# Mutating a minibinder against a DUF5339 domain-containing protein

The target was a DUF5339 domain-containing protein from Pasteurellaceae.

Target sequence: MQNNTVVTLPQQCEQLFKATESLIAEAEKQPGTHTQLNKIKSKLNQSKQQILEMELATQIKSCDVGLVRLASKQNNATN

Starting binder sequence: SDILEKLEKVKEKGSPNIKEEALKIVVDYLDEIEEELEEEEEEEEDEEEVPFRKVLKVVSIAELLQLYLYFIKEIEENNQ

Backbone model:
């Protein structure tokens, strides 16, 4: 019972947040972005907490769909 | 589309703070998306759709940041 508490996101969600956090880090290299990126970081943290409140199976399913959507857009931009 | 038009206008304007203006446009657009998603969540009876909308907020952040970085890269290449 005590070893079933999950305090981290599943792989599908971790990949989604890691990709988003990498984009924030790249954007931070630009001048004058501090105020707007702080807003984005707050929004991202809020979404993370909301996702952690869901059941694990729901987290996996939703984040997997999100990854597919994000990967589709990246392929178009690369071409 | 509406965001692409706003970014194009900022690019044509050519102001010295174009990168800051572009990010503000991105964040304002994201705020509008979040308000629309929250209104839909309050009206939604199917609780399974609400979890996806939380993830959609994250995807939207990522997509709009990709757009911002693409826009910045294009500006830097055109200034060459």

All structures and binding effects described here were predicted by computation, and none was measured experimentally.

## 1. A62I+I72V

In the starting binder, the first parent sequence, A62 rested against target T20 and L70, and I72 touched target Q30. Introducing A62I+I72V left the predicted affinity about the same, and the mutant was not retained.

The larger I62 also reached target L16 and L23, while V72 still met Q30. However, binder V58 and V59 lost contact with target L16, so packing may have been redistributed with little net gain.

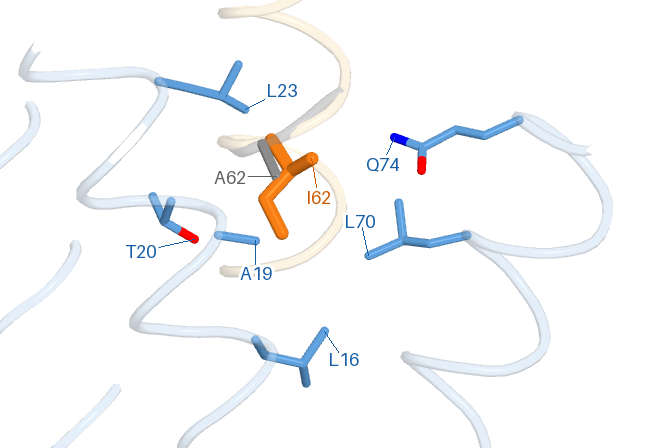
Binder A62I, with the old side chain in gray, the new one in orange, and target residues including L16, T20, L23 and L70 in blue. Dashes in these pictures mark polar contacts in a single prediction; some don't hold up in repeat predictions, and the text doesn't count them.

## 2. F52K+V55Y+I61V+A62Q

Binder F52 lay on target V65, and V55 sat against target I51, S62 and C63. I61 contacted target T20, K43 and L44, and A62 met target T20 and L70. Overall, F52K+V55Y+I61V+A62Q pushed predicted binding downward, so the parent sequence stood.

K52 found no steady partner, Y55 exchanged target I51 and C63 for V65 and G66, and V61 lost target K43. Q62 added target L23 but brought a polar amide among leucines. Poorer hydrophobic packing was a plausible cause, although no single mutation could be blamed.

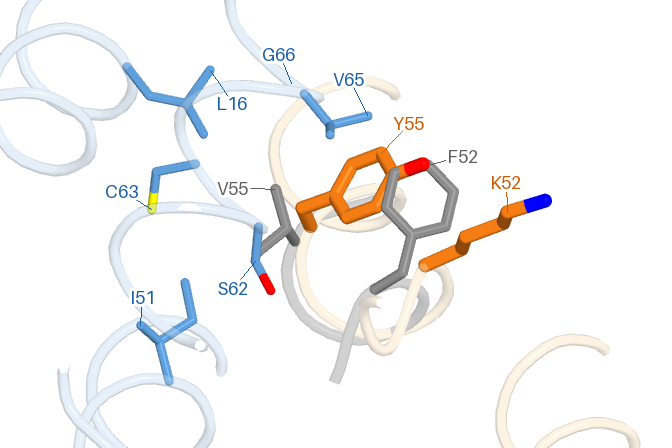
Binder V55Y and F52K, shown with target I51, S62, C63, V65 and G66.

## 3. E20G+L23K+V58Q+I72V

Binder E20 touched target G32, and binder L23 lay against target T33, Q36 and L37. V58 met target L16, F17 and L44, while I72 met target Q30. With E20G+L23K+V58Q+I72V, the binder was predicted to bind far less tightly, and the mutant was dropped.

No reliable bound arrangement emerged. Placing lysine and glutamine at hydrophobic contacts probably carried a desolvation cost, and glycine may have loosened the binder's second helix.

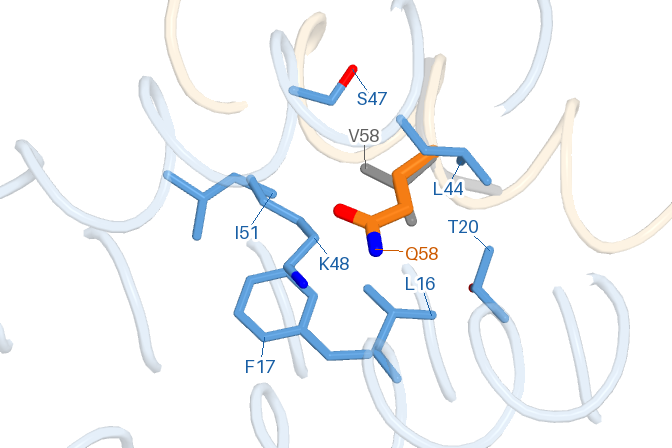
Binder V58Q among target residues including L16, F17 and L44.

## 4. E34L+K54R+I61M+A62I

Binder E34 formed a salt bridge with target K43, and K54 leaned on target Q50. I61 touched target T20, K43 and L44, and A62 touched target T20 and L70. When E34L+K54R+I61M+A62I was introduced, the computed verdict for binding was improvement, and this mutant became the parent sequence.

R54 hydrogen-bonded to the backbone of target Q50 and formed a salt bridge with E53, interactions suited to arginine's long reach and multiple donors. Binder K57 also gained a hydrogen bond to Q50. M61 traded target T20 for I40, I62 added target L16 and L23, and L34 still lay against target K43. Because A62I had brought no gain in mutant 1, the benefit probably required at least some of the accompanying mutations.

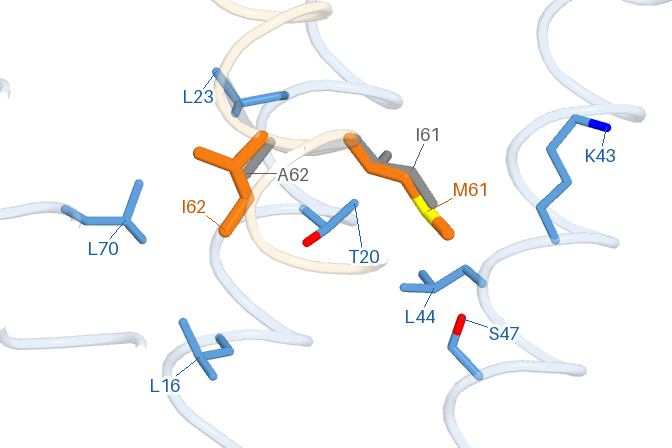
Binder I61M and A62I, shown with target L16, T20, L23, K43, L44 and L70.

## 5. V27G+L65F+Y68G+Y70N

Binder V27 contacted target Q36 and I40, L65 contacted target L23 and I40, and Y68 covered target A27. Binder Y70 had no consistent partner. According to the prediction, V27G+L65F+Y68G+Y70N strongly disfavored complex formation, and it was discarded.

The mutant could not be placed on the target with confidence. The glycines removed packing side chains and may have destabilized their helices, while phenylalanine may have crowded the space that L65 had filled.

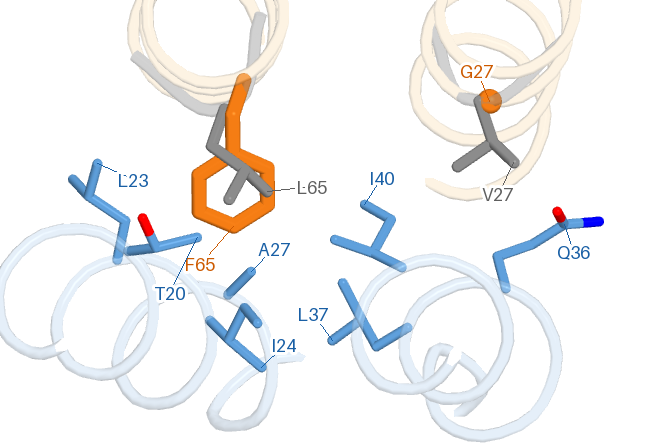
Binder L65F and V27G laid onto the pose of the parent sequence, with target L23, A27, Q36 and I40.

## 6. M61P+I72A

Binder M61 lay across target I40, K43 and L44, whereas I72 only grazed target Q30. After M61P+I72A, the modelled interface was less stable, and the parent sequence was kept.

P61 lost target I40, and contacts from binder V27, L34 and P51 disappeared, although V58 gained a backbone hydrogen bond to target S47. A72 remained marginal. Proline was the likelier cause, since it is short and lacks the amide hydrogen needed within a helix.

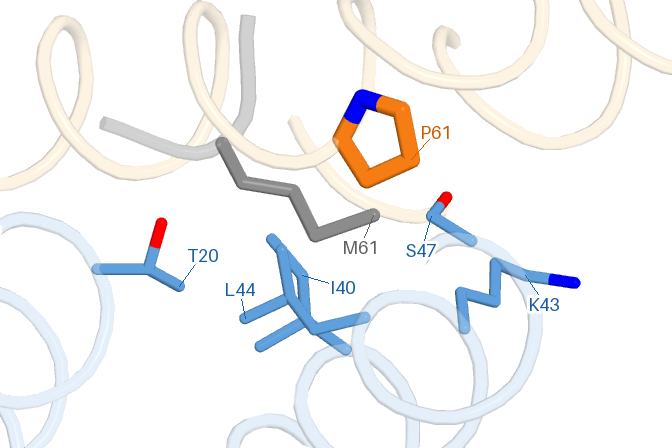
Binder M61P beside target I40, K43, L44 and S47.

## 7. D31E+E41Y+F52L+L69S

Binder D31 and E41 lightly brushed target K43 and Q50, respectively. F52 rested on target V65, and L69 on target L23, E26 and A27. Introducing D31E+E41Y+F52L+L69S roughly preserved the computed affinity, and none of these mutations was adopted.

E31 settled against target K43, Y41 made no lasting contact, and L52 kept target V65. S69 replaced the leucine's packing with a hydrogen bond to target E26. Either gains offset losses or these positions contributed little.

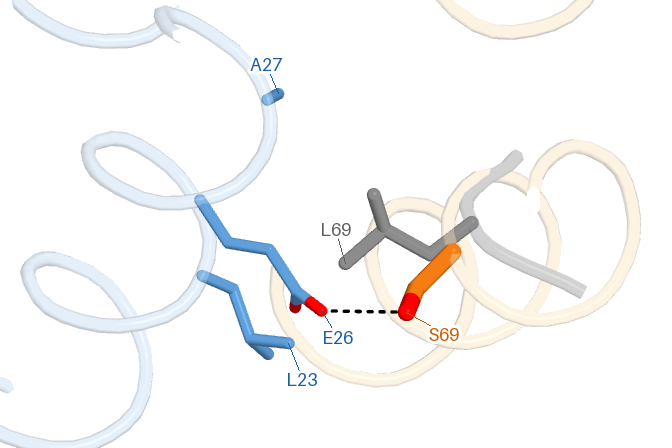
Binder L69S with target L23, E26 and A27.

## 8. E38D+V59F+I62W+Y68F

Binder E38 had no steady contact, V59 faced target G66 and L70, I62 fitted among target L16, T20, L23 and L70, and Y68 touched target A27. In short, E38D+V59F+I62W+Y68F drove predicted binding sharply downward and was rejected.

The complex was too uncertain for contacts to be assigned. E38D and Y68F were conservative, so the more probable explanation was that large rings at binder positions 59 and 62 held the helices apart.

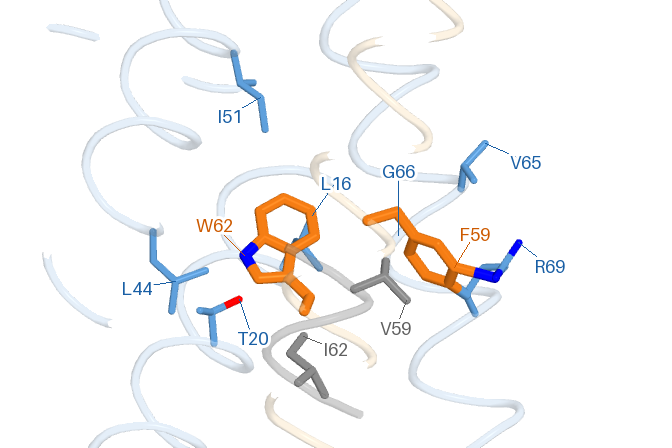
Binder I62W and V59F, shown with target residues including L16, T20, G66 and R69.

## 9. L30F+L34I+L56I+V59R

Binder L30, L34 and L56 touched target I40, K43 and R69, respectively, and V59 sat against target G66 and L70. With L30F+L34I+L56I+V59R, the modelled binder appeared to bind less tightly, leaving the parent sequence in place.

F30 added target K43 and I34 retained it, but I56 scarcely reached target R69. R59 left target G66 and L70 to lie against R69. Exchanging a compact hydrophobic contact for neighboring positive charges may have accounted for the decline.

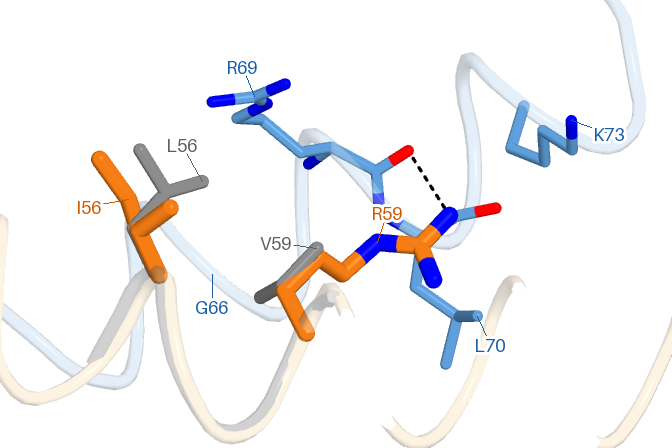
Binder V59R and L56I with target G66, R69, L70 and K73.

## 10. K19Y+R54I+I62N+I72Q

Binder K19 hydrogen-bonded to target Q30, which I72 skimmed. R54 engaged target Q50 and E53, and I62 contacted target L16, T20, L23 and L70. Once K19Y+R54I+I62N+I72Q was introduced, the predicted verdict was severe impairment, and the mutant was set aside.

No dependable pose was obtained. Isoleucine could not reproduce the polar interactions of R54, and asparagine was poorly suited to the leucine-rich surroundings of I62. Either change could have contributed.

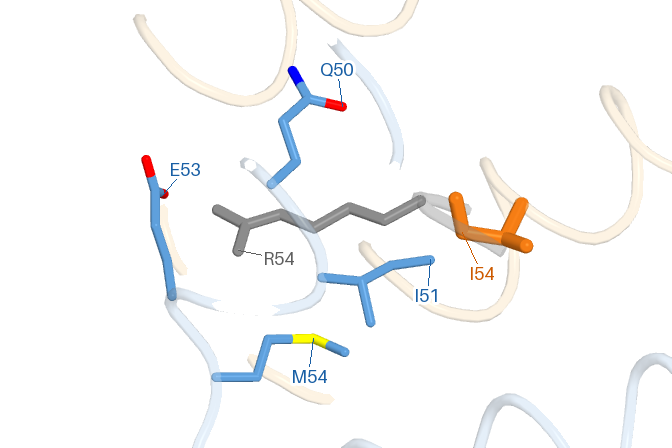
Binder R54I superimposed on the pose of the parent sequence, with target Q50, I51, E53 and M54.

## 11. K19Y+L34W

Binder K19 donated a hydrogen bond to target Q30, and L34 lay along target K43. K19Y+L34W was predicted to leave complex formation largely unaffected and was not carried forward.

Y19 rested on target Q30 and P31, W34 kept target K43, and binder Y68 gained a hydrogen bond to Q30. These contacts may have balanced packing lost by binder V27, L30 and V58. The result also suggested that K19Y had not been the main liability in mutant 10.

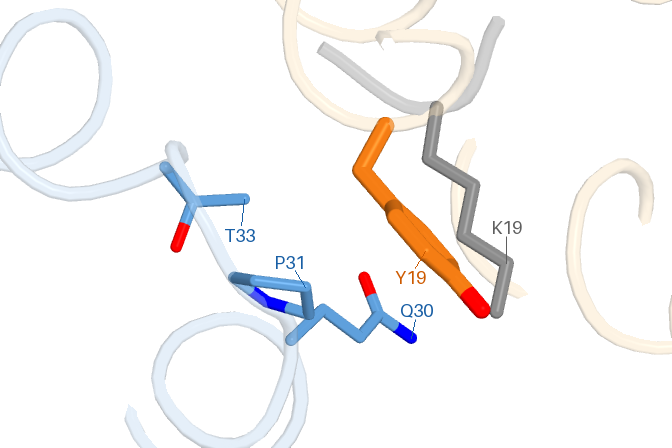
Binder K19Y near target Q30, P31 and T33.

## 12. L34Y+F52H

Binder L34 and F52 contacted target K43 and V65, respectively. After L34Y+F52H, the computed interface was about as stable as before, so the parent sequence was unchanged.

Both new rings kept those partners, and Y34 added a hydrogen bond to target S47. Binder L30 and V58 lost some packing, which may have cancelled any benefit. A new hydrogen bond can also yield little when it merely replaces one made with water.

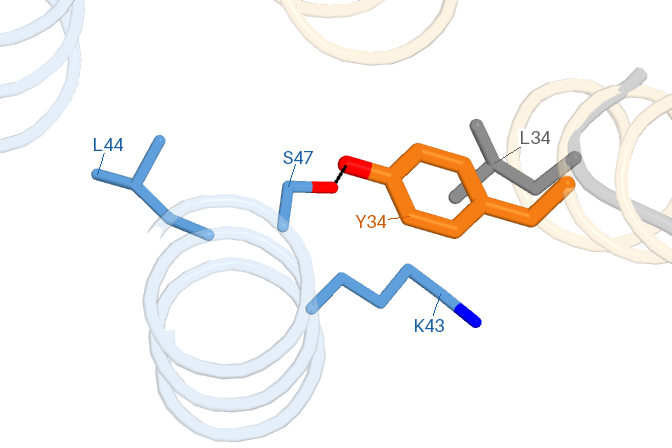
Binder L34Y with target K43, L44 and S47.

## 13. F52L+R53L

Binder F52 rested on target V65, while R53 made no persistent contact with the target. Introducing F52L+R53L raised the predicted affinity, and both mutations entered the parent sequence.

L52 touched target S62 as well as V65, and L53 still had no steady partner. The contacts did not fully explain the gain, since F52L had also been part of the neutral mutant 7. R53L may have acted indirectly on the binder's helix, or the other mutations in mutant 7 may have masked a benefit of L52.

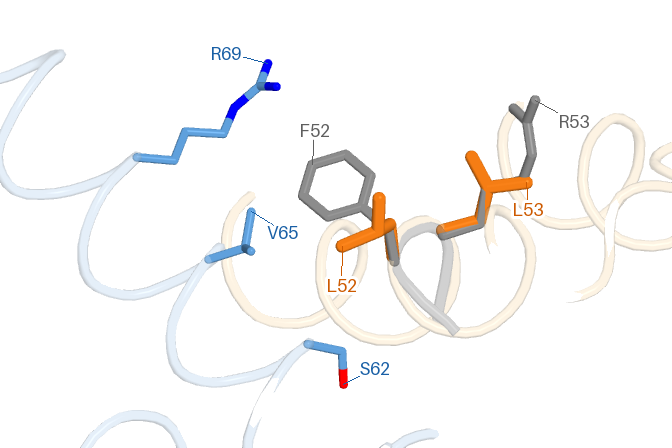
Binder F52L and R53L, shown with target S62, V65 and R69.

## 14. P51A+Q66R

Binder P51 touched target M54 and T58, and Q66 touched target L23. Taken together, P51A+Q66R pushed predicted binding upward and gave the next parent sequence.

A51 kept only target M54, but binder V50 and R54 now met that methionine too. R66 stayed on target L23 without forming a salt bridge. Removing proline may have let this end of the binder's third helix settle closer, although the two mutations were not tested separately.

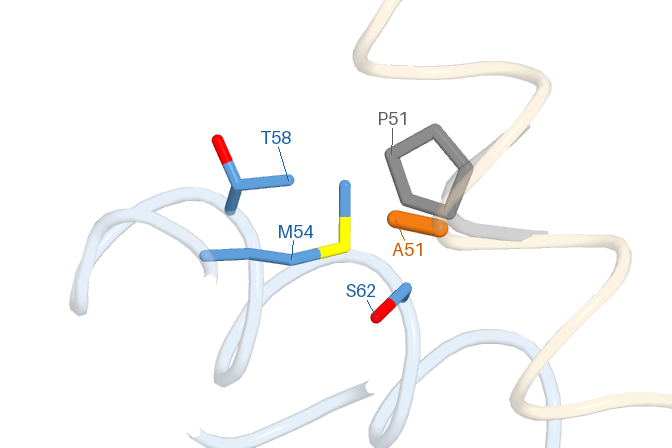
Binder P51A beside target M54, T58 and S62.

## 15. E47I+L65Y

Binder E47 lay near the like-charged target E55, and L65 nestled against target L23 and I40. With E47I+L65Y, the binder was expected to bind much less tightly, and the mutant was abandoned.

I47 made only glancing contact with target M54 and T58. Y65 kept target L23 but left I40 for E26 and A27, hydrogen-bonding to the A27 backbone. The ring probably fitted poorly in the leucine's site, outweighing any relief of charge repulsion. This reading was consistent with mutant 5, which contained L65F.

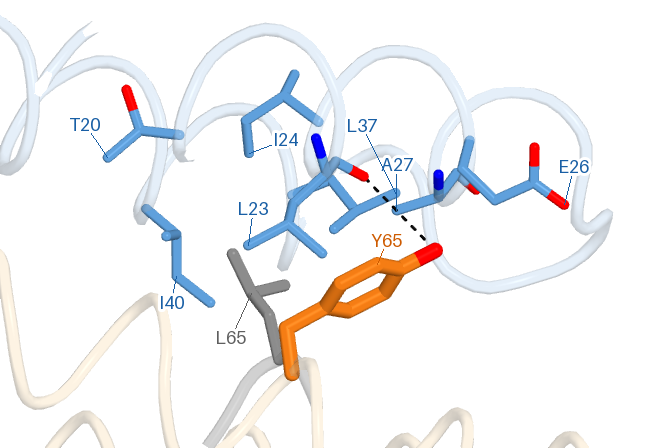
Binder L65Y among target residues including L23, E26, A27 and I40.

## 16. V55M+V59M+R66Q+Y68G

Binder V55 met target I51, S62 and C63, and V59 met target G66 and L70. R66 and Y68 touched target L23 and A27, respectively. When V55M+V59M+R66Q+Y68G was introduced, the computed verdict was a large impairment, and the parent sequence was retained.

M55 lost target I51 while reaching L16 and G66, and M59 added target R69. Q66 kept its partner, G68 had none, and binder L23 lost target Q36 and L37. The longer methionines may have displaced the binder, with glycine further weakening its helix.

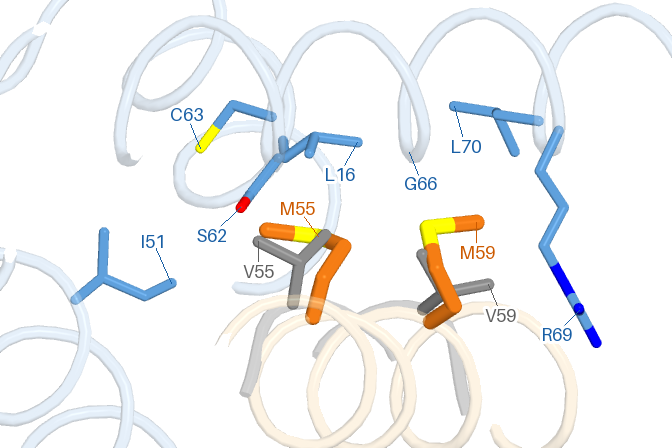
Binder V55M and V59M, shown with target L16, I51, S62, C63, G66 and L70.

## 17. L52A+E63K

Binder L52 contacted target S62 and V65, and E63 formed a salt bridge with target K73. In the prediction, L52A+E63K left complex formation essentially unaffected, and it was not adopted.

A52 only brushed target S62, and K63 remained against target K73 despite their like charges. The contacts did not explain this tolerance, although flexible lysines may have kept their charged tips solvated.

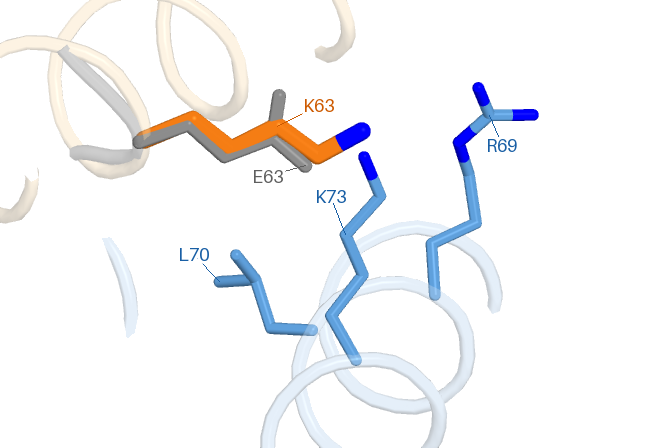
Binder E63K with target R69, L70 and K73.

## 18. V55L+E63W

Binder V55 fitted against target I51, S62 and C63, while E63 paired with target K73. The interface after V55L+E63W was predicted to be less stable, so the parent sequence remained.

L55 kept the same partners, but W63 hardly reached K73. Binder V50 lost target M54, and V58 lost target L16. Since the salt bridge had seemed dispensable in mutant 17, added bulk was the likelier cause, perhaps at position 55, where every larger residue tried had accompanied a decline.

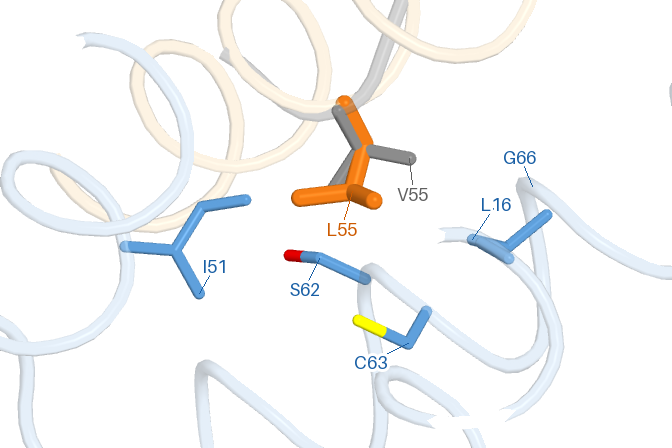
Binder V55L with target L16, I51, S62, C63 and G66.

## 19. K24N+L34V

Binder K24 made faint contact with target Q36, and L34 rested on target K43. Introducing K24N+L34V kept the predicted affinity about level, and the mutant was not taken up.

N24 hydrogen-bonded to Q36. The shorter V34 nearly lost K43, but binder L30 came into contact with it, possibly compensating.

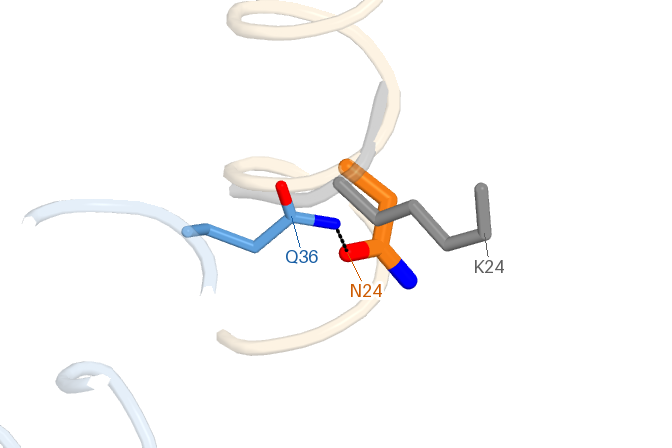
Binder K24N beside target Q36.

## What the predictions favored

The best design was mutant 14, which carried E34L+P51A+F52L+R53L+K54R+I61M+A62I+Q66R. It was predicted to bind far better than the starting binder, and its interface was modelled with confidence.

Final binder sequence: SDILEKLEKVKEKGSPNIKEEALKIVVDYLDEILEELEEEEEEEEDEEEVALLRVLKVVSMIELLRLYLYFIKEIEENNQ

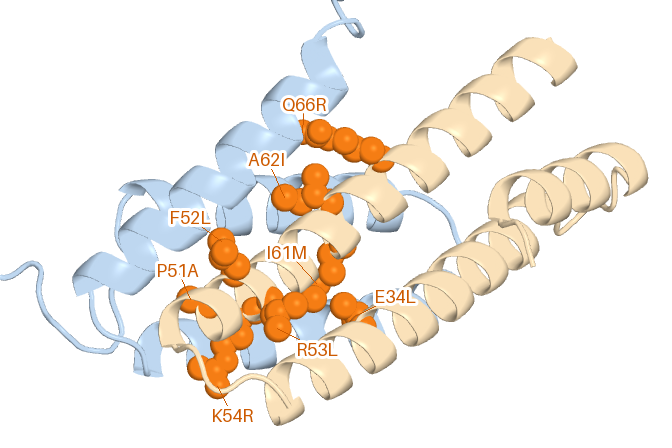
The final complex, with the target in pale blue, the binder in pale orange, and side chains that differ from the start as orange spheres.

Because mutations were always made in groups, preferences at single positions remained inferences. The predictions favored a closely fitted, nonaromatic hydrophobic face on the binder's third helix. Compact valines suited position 55, against target I51, S62 and C63, position 58, against target L16, F17 and L44, and position 59, against target G66 and L70. Binder M61, I62 and L65 extended this face over target T20, L23 and I40, supported by binder L23 and V27 on the second helix.

Beside this core, the favored designs had arginine at 54 to engage target Q50 and E53, and alanine at 51 next to target M54, along with L52, L53 and R66. Binder positions 34 and 52 accepted varied side chains, and 19, 24 and 69 each tolerated a substitution.

The changes to avoid, according to the predictions, were larger residues at binder positions 55 and 59, aromatic rings at 62 and 65, polar or charged residues at 23, 58 and 62, and glycine or proline within the contacting helices.